# Fitting an antibody to ribosomal protein uL22

We begin with the surface our antibody covers: a mostly helical patch on large ribosomal subunit protein uL22 from Cystobacterineae. It offers a stretch of small residues next to a tyrosine, a run of lysines with an arginine, and a cluster of acidic side chains.

Here is the target: MAETQTTKKGAKRVRQPVPARRSKPNRPAKAAPGPHASLSFLRVAPRKVRLVADEVRGMPVGDALAVLKYTPQAAAKHLSKLIRSAVANAEQKGGRVDVDVLVVKTLTVDQGPKMRRFMPRAMGRAFRIEKKTSHVYVELGTAQ

And here is our starting antibody Fv: VH: QITLKESGPTLVKPTQTLTLTCTFSGFGPGTSVGQASWIRQPPGKALEWLASIFLSDMKLYNPSLKSRLTVTKDTSKNQVVLTMTNMDPVDTATYYCARGNFTALSYWGQGTLVTVSS VL: DIQMTQSPSSLSTSVGDRVTITCRASQDVDDYLAWYQQKPGKAPKLLIYDATNLQSGVASRFSGSGSGTDFTFTISSLQPEDVATYFCQQDYDSSATFGQGTKLEIK

In silico complex, binder last:
């Protein structure tokens, strides 16, 4: 089953695509995510955020927060706050979730939009520079 | 629901070592002692955090008391144990164990008063 | 250590009144602040975490606000069962310090 595709190239043949019937089999329902939180447009480069994220990915939440408390890099405070938000979301879902057994199951760092800034120079000119931003996602789960 | 209970001596002589046990109960299937903290309160005074132990067995101690404190856990017994050396009359306080959601302490034991005197 | 200073140290008001208690940190603690209620002879009870979030099962008349160094705890309409001592606690660094408490009484 193919999708289609409209292109705007000149003299290109437009024929077959016809609305392809999407008759894919029913997929299994995607599992609902565990407690999660996101931080968009973090003004820290993804590489710097990933260095800290790698230290705590897979840890029990309490241990991750303790490690982040002693971690001097700026991203650590942002990741700590993000993980705390996910814990709070877990507690808002009711009393059946034992937050003491939660681990940092998923912790992803994606590149966000670049921030463009002008840097003044001694000769009165401005040069454009780019600062990277990050999108960070955390999902909590239970340890095996 | 999870409950916590402190146990140990109520009277300790100066220089002796205090050992307190926190026993957890009310866990669901397949869970055990995770994070736990010890807090004390001298009569009529502010609460003071002493130590925390985490699921991975990581431990944190109040810096001003670190040389005197040891916290351990025994998951098979659902217990957390605090040891505090070289007790002094100024250490007279109610001692609490507590458990939380990693940002604050939402479950507390009833507390046990420990008196340090000759 | 980050010191936490509460004010007032004690307060006496009437049922139905609005109660305000403040907590000031000696350094920026972001929103890593909790409020506890302690009745005589009892363990503390968590009311507010992360400066503004109401703990599950806590009455909606309780609220918290602030960030950084200045925090406020409010009871919108005092009830007789709210007689207690109230404490703030920071969890920003490894000292995890508590405030000295505010004793609340009813006239």
């Amino acid at each position: 089953m193919a999708e289609t595709q409209t292109t705007k190239k000149g003299a290109k043949r437009v024929r077959q695509p016809v609305p392809a019937r999407r008759s894919k089999p029913n997929r299994p329902a995607k599992a609902a995510p565990g407690p999660h939180a996101s931080l968009s447009f973090l003004r820290v480069a993804p590489r710097k955020v990933r260095l800290v994220a790698d230290e705590v990915r897979g840890m029990p939440v309490g241990d991750a927060l303790a490690v982040l408390k002693y971690t001097p890099q700026a991203a650590a405070k942002h990741l700590s706050k993000l993980i705390r938000s996910a814990v709070a979301n877990a507690e808002q879902k009711g009393g059946r979730v034992d937050v003491d057994v939660l681990v940092v199951k998923t912790l992803t760092v994606d590149q966000g939009p670049k921030m463009r800034r002008f840097m003044p120079r001694a000769m009165g000119r401005a040069f454009r520079i780019e600062k990277k931003t990050s999108h960070v996602y955390v999902e909590l789960g239970t340890a095996q | 629901q999870i409950t916590l209970k402190e146990s140990g001596p109520t009277l300790v002589k100066p220089t002796q070592t205090l050992t307190l046990t926190c026993t957890f109960s009310g866990f669901g299937p397949g869970t055990s002692v995770g994070q736990a903290s010890w807090i004390r309160q001298p009569p009529g005074k502010a609460l003071e955090w002493l130590a925390s132990i985490f699921l991975s067995d990581m431990k944190l101690y109040n810096p001003s008391l670190k040389s005197r404190l040891t916290v351990t856990k025994d998951t098979s017994k659902n217990q957390v144990v605090l040891t505090m050396t070289n007790m002094d009359p100024v250490d007279t306080a109610t001692y609490y164990c507590a458990r939380g959601n990693f940002t604050a302490l939402s479950y507390w034991g009833q507390g046990t008063l420990v008196t340090v005197s000759s | 250590d980050i010191q936490m200073t509460q004010s007032p140290s004690s307060l006496s008001t009437s049922v139905g009144d609005r109660v305000t208690i403040t907590c000031r940190a000696s350094q920026d603690v972001d929103d890593y602040l909790a409020w506890y209620q302690q009745k005589p002879g009892k363990a503390p009870k968590l009311l507010i975490y992360d400066a503004t979030n109401l703990q599950s099962g806590v009455a909606s008349r309780f609220s918290g606000s602030g960030s950084g160094t200045d925090f406020t705890f409010t009871i919108s309409s005092l009830q007789p069962e709210d007689v207690a001592t109230y404490f703030c606690q920071q969890d920003y660094d490894s000292s995890a310090t508590f405030g000295q408490g505010t004793k609340l009484e009813i006239k």

Binder residues carry H: for the heavy chain or L: for the light chain, and target residues have no prefix. Numbering is sequential along each chain. Every structure and outcome is a computed prediction, unconfirmed by experiment. Each round alters the best design so far, which we call the reference.

## Round 1: H:L55H and L:D30R

Our first pair, H:L55H and L:D30R, is predicted to be damaging. In the reference, H:Leu55 in CDR-H2 rests against Pro60, and L:Asp30 in CDR-L1 forms a salt bridge with Lys81. Arginine could repel that lysine, but the variant has no reliable placement on the target, so this remains a guess.

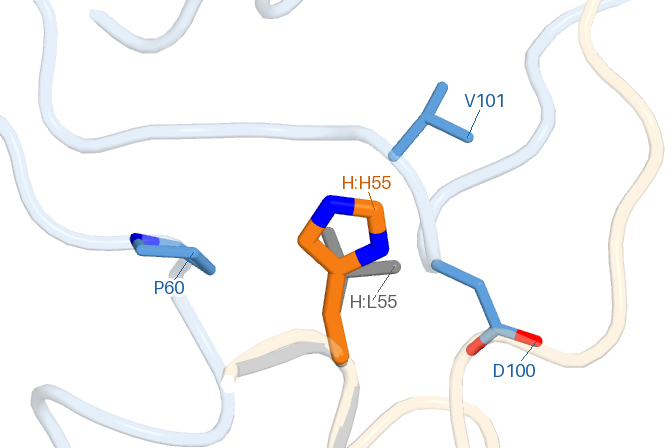
H:L55H laid onto the reference pose, with the old side chain gray, the new one orange, and target residues Pro60, Asp100 and Val101 blue. In every panel, a dashed line is a polar contact in that particular model; the text follows the consensus of the predictions, so the two can differ.

## Round 2: H:F54H and L:Y92R

Next come H:F54H and L:Y92R, also predicted to be damaging. H:Phe54 in CDR-H2 covers Gly62 and Ala66, while L:Tyr92 in CDR-L3 lies against Lys77 and hydrogen-bonds to it. The new contacts are uncertain. Histidine may be too polar for that small patch, and arginine would bring a positive charge near a lysine.

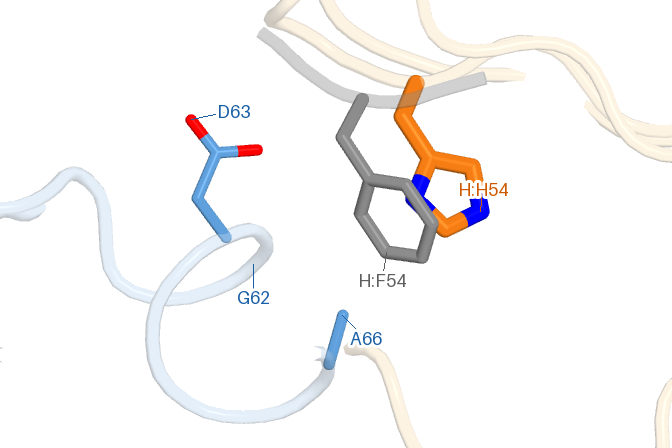
H:F54H beside the target's Gly62, Asp63 and Ala66.

## Round 3: H:M58D and H:N101T

For H:M58D with H:N101T, the predicted effect is damaging. H:Met58 touches Ala66 in the reference, and H:Asn101 in CDR-H3 hydrogen-bonds to Glu91. Aspartate may suit a nonpolar contact poorly, and threonine may not reach the glutamate, though we have no dependable structure to check either idea.

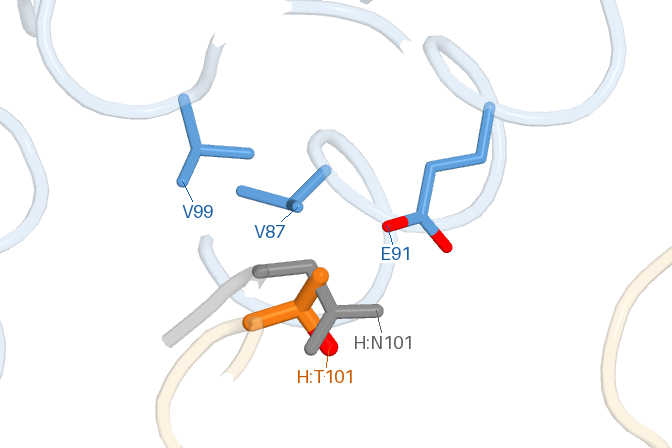
H:N101T with the target's Val87, Glu91 and Val99.

## Round 4: H:L60I and H:R99L

Combining H:L60I and H:R99L is predicted to be damaging. H:Leu60 sits against Tyr70, and H:Arg99 in CDR-H3 makes salt bridges with Asp98 and Asp100. Leucine cannot pair with these charges, which suggests an explanation. Still, the variant's position is unresolved, and isoleucine's different branching could matter too.

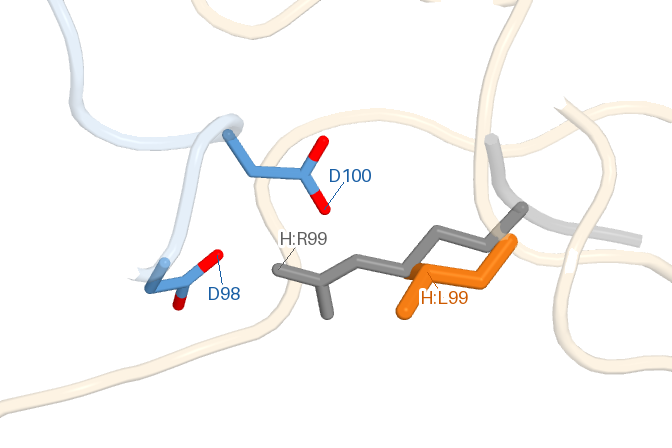
H:R99L laid onto the reference pose, near the target's Asp98 and Asp100.

## Round 5: H:F54Y and L:D93T

Now we take H:F54Y and L:D93T, a pair predicted to be damaging. The first adds a hydroxyl to the ring over Gly62 and Ala66. The second replaces a CDR-L3 residue joined to Lys69 by a backbone hydrogen bond. Without a trustworthy pose, the contacts cannot explain the result.

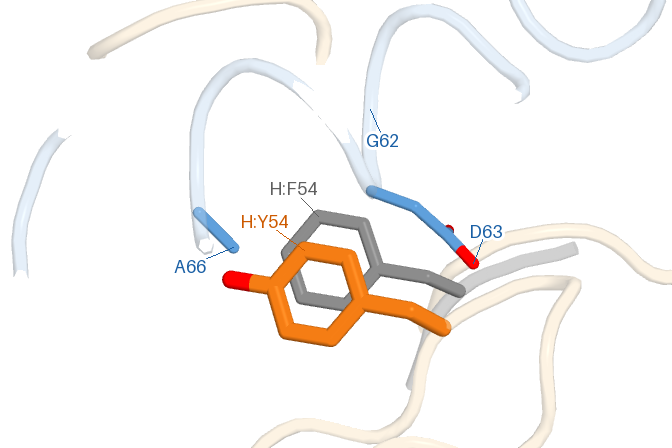
H:F54Y near the target's Gly62, Asp63 and Ala66.

## Round 6: H:G100D and L:Y32F

Together, H:G100D and L:Y32F are predicted to be damaging, so the starting design remains our reference. There, H:Gly100 in CDR-H3 just grazes Val99 and Asp100, and L:Tyr32 in CDR-L1 leans on Arg84. The variant cannot be placed with confidence. Aspartate might crowd the loop or repel the target's Asp100.

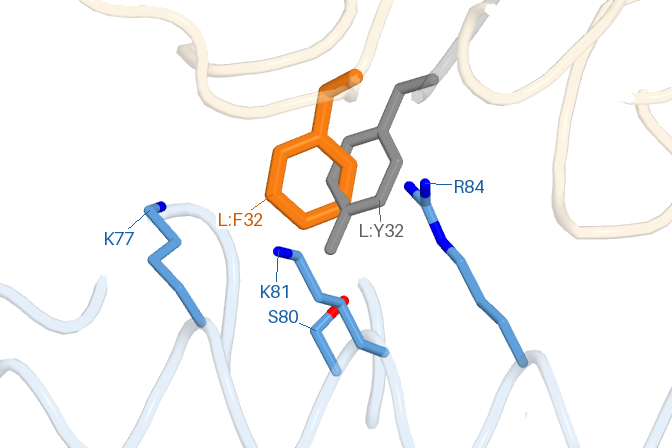
L:Y32F with the target's Lys77, Ser80, Lys81 and Arg84.

## Round 7: L:D30I and L:Y32F

Pairing L:D30I with L:Y32F is predicted to be advantageous, and both changes enter the reference. L:Ile30 trades the Lys81 salt bridge for contact with Lys77. L:Phe32 keeps Arg84 and extends across Ser80 and Lys81.

Nearby, L:Asp91 gains a backbone hydrogen bond to Arg84, the bond from L:Tyr92 to Lys77 becomes a backbone one, and L:Asp93 loses its bond to Lys69. Why might nonpolar residues suit a charged helix? Lysine and arginine have long hydrocarbon stems, and the new pair plausibly fits against them.

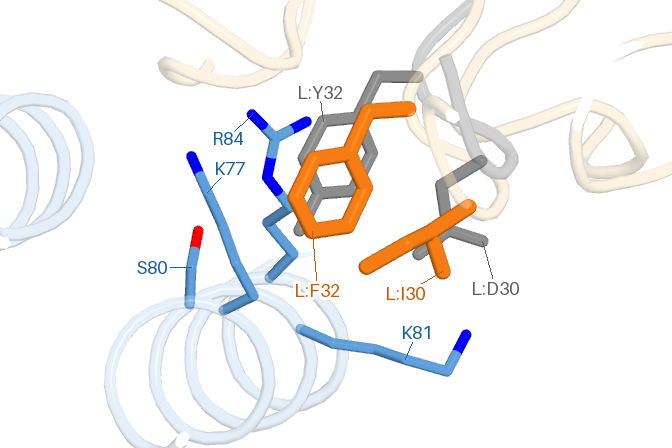
L:Y32F and L:D30I beside the target's Lys77, Ser80, Lys81 and Arg84.

## Round 8: H:L55R and L:S94I

With H:L55R and L:S94I, the predicted effect is strongly advantageous, and we carry both forward. H:Leu55 contacts Pro60 and makes a backbone hydrogen bond to Asp63, whereas H:Arg55 only brushes Asp100 and Val101. In CDR-L3, L:Ile94 keeps serine's contact with Tyr70 and adds Lys69. Elsewhere, H:Gln35 comes against Asp100, and H:Ser56 loses a backbone bond to Asp63.

Isoleucine may fill the space better, and arginine may benefit from acidic surroundings. Since they arrive together, we cannot divide the credit.

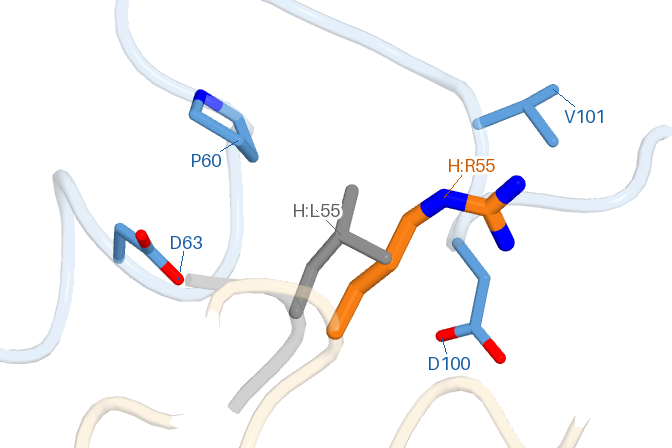
H:L55R with the target's Pro60, Asp63, Asp100 and Val101.

## Round 9: L:I30D and L:Y92F

L:I30D plus L:Y92F is predicted to be severely damaging. L:Ile30 only skims Lys77 and Lys81 in this reference, and aspartate restores the Lys81 salt bridge. L:Phe92 preserves tyrosine's contacts with Lys77. However, L:Phe32 loses Ser80, L:Asp91 loses its backbone bond to Arg84, and heavy-chain contacts shift. An added salt bridge, we see, need not improve the interface as a whole.

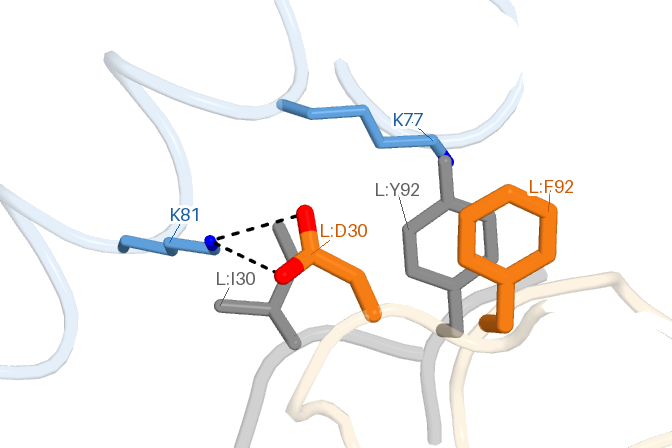
L:Y92F and L:I30D near the target's Lys77 and Lys81.

## Round 10: H:L60D and L:Y92W

We turn to H:L60D and L:Y92W, predicted to be highly damaging. H:Leu60 lies against Ala66 and Tyr70, and L:Tyr92 against Lys77. No reliable arrangement emerges for the variant. Burying a charge in place of leucine could be costly, and tryptophan could be too bulky.

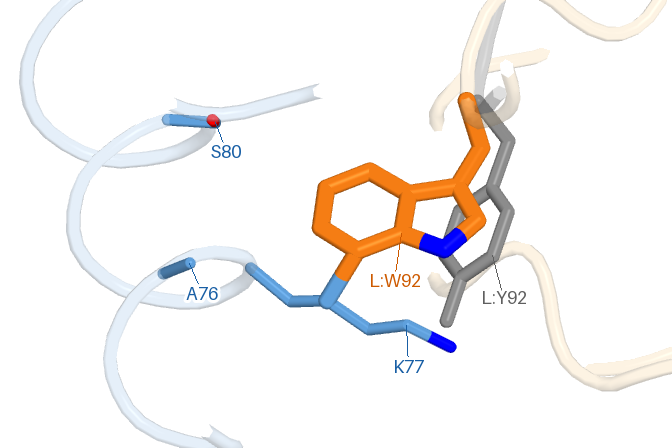
L:Y92W beside the target's Ala76, Lys77 and Ser80.

## Round 11: H:T31S and L:Y92F

H:T31S and L:Y92F are predicted to be tolerated, with essentially no difference, so the reference stays. H:Thr31 in CDR-H1 has no consistent target contact, and serine scarcely reaches Asp98. L:Phe92 retains both the packing and the backbone bond with Lys77, so the hydroxyl looks dispensable. That points to L:I30D as the likelier source of harm in round 9.

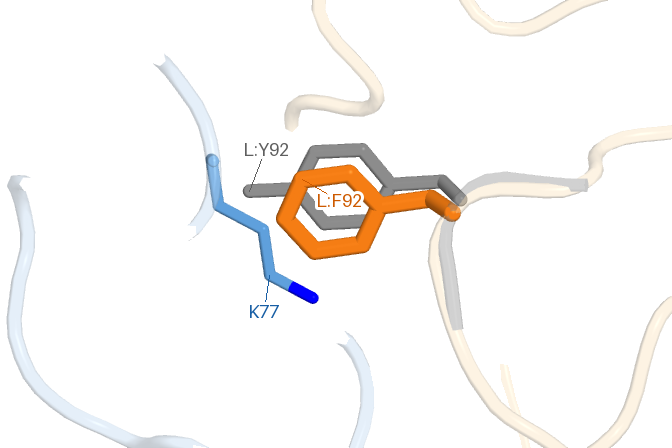
L:Y92F next to the target's Lys77.

## Round 12: H:S56N and H:L60M

The prediction for H:S56N with H:L60M is a strongly damaging effect. H:Asn56 replaces serine's hydrogen bond to Asp63 with a backbone bond and packing. H:Met60 keeps Tyr70 but exchanges Ala66 for Lys69. Around them, H:Met58 moves from Asp63 to Ala66 and Tyr70, H:Lys59 gains a backbone bond to Tyr70, and H:Phe54 loses Gly62. The longer side chains may push CDR-H2 into a poorer fit.

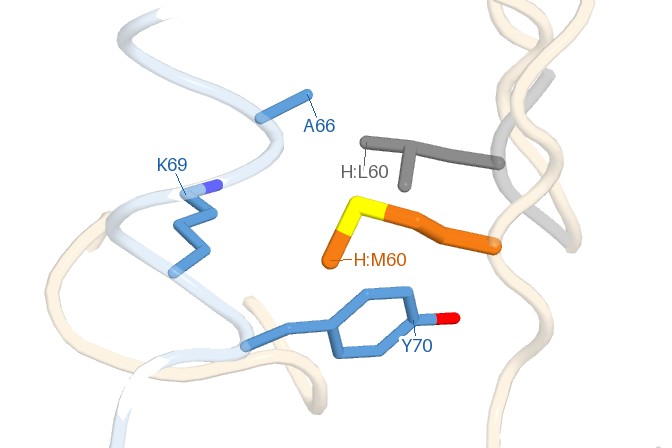
H:L60M with the target's Ala66, Lys69 and Tyr70.

## Round 13: L:F32L and L:Y92Q

Introducing L:F32L and L:Y92Q is predicted to be very damaging. Leucine keeps Arg84 but gives up Ser80 and Lys81. Glutamine loses tyrosine's hold on Lys77, merely grazing it and Lys69. L:Asp91 also loses its packing and backbone bond with Arg84. Broad rings seem to suit this helix, although we cannot tell which matters more.

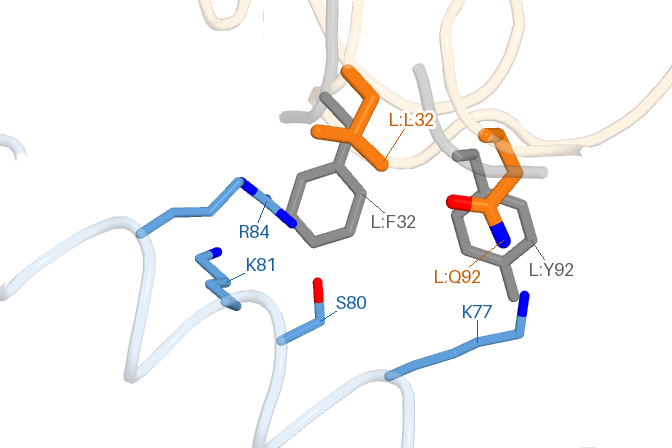
L:F32L and L:Y92Q beside the target's Lys77, Ser80, Lys81 and Arg84.

## Round 14: H:F54M and H:T103E

The pair H:F54M and H:T103E is predicted to be tolerated, about level with the reference, which we keep. Methionine still covers Gly62 and Ala66 and adds Asp63. In CDR-H3, H:Glu103 rests on Arg84 as threonine does, without forming a salt bridge. H:Arg55 and H:Ser56 gain backbone bonds to Asp63 while H:Asn101 loses Glu91, so gains and losses may cancel.

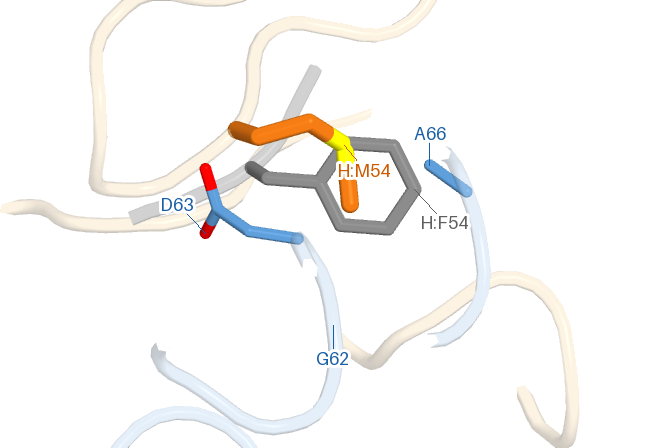
H:F54M near the target's Gly62, Asp63 and Ala66.

## What this target wants

The best design comes from round 8 and carries H:L55R, L:D30I, L:Y32F and L:S94I. It is predicted to be far better than the start, with moderate confidence in its modelled interface.

Here is its sequence: VH: QITLKESGPTLVKPTQTLTLTCTFSGFGPGTSVGQASWIRQPPGKALEWLASIFRSDMKLYNPSLKSRLTVTKDTSKNQVVLTMTNMDPVDTATYYCARGNFTALSYWGQGTLVTVSS VL: DIQMTQSPSSLSTSVGDRVTITCRASQDVIDFLAWYQQKPGKAPKLLIYDATNLQSGVASRFSGSGSGTDFTFTISSLQPEDVATYFCQQDYDISATFGQGTKLEIK

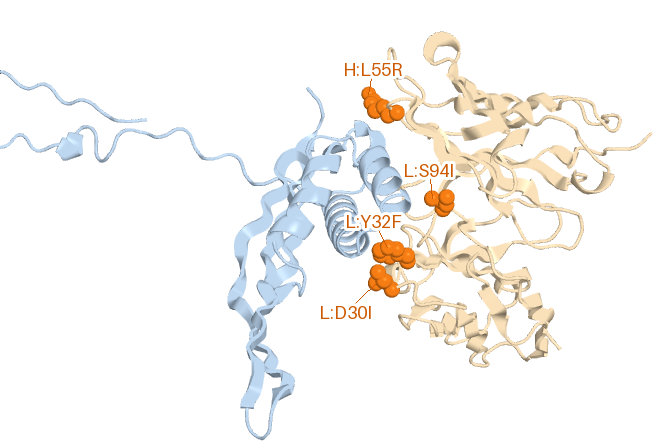
The whole final complex, with the target pale blue, the binder pale orange, and side chains that differ from the start as orange spheres.

Because every change comes in a pair, advice on single positions is an inference. On the light chain, the predictions favor nonpolar surface against the basic residues: L:Phe32 across Ser80, Lys81 and Arg84, tyrosine or phenylalanine at L:92 against Lys77, and L:Ile94 against Lys69 and Tyr70. At L:30 they prefer isoleucine to aspartate, leaving the salt bridges to L:Asp31, L:Asp50 and L:Asp91.

On the heavy chain, they favor phenylalanine or methionine at H:54 over Gly62 and Ala66, a small H:Ser56 beside Asp63, H:Leu60 against Tyr70, and a positive H:Arg99 facing Asp98 and Asp100. H:Phe102, never varied, covers Val61, Gly62, Val99 and Asp100.

The predictions argue against putting acids at H:58, H:60 or H:100, removing the charge at H:99, and trading the rings at L:32 and L:92 for smaller side chains.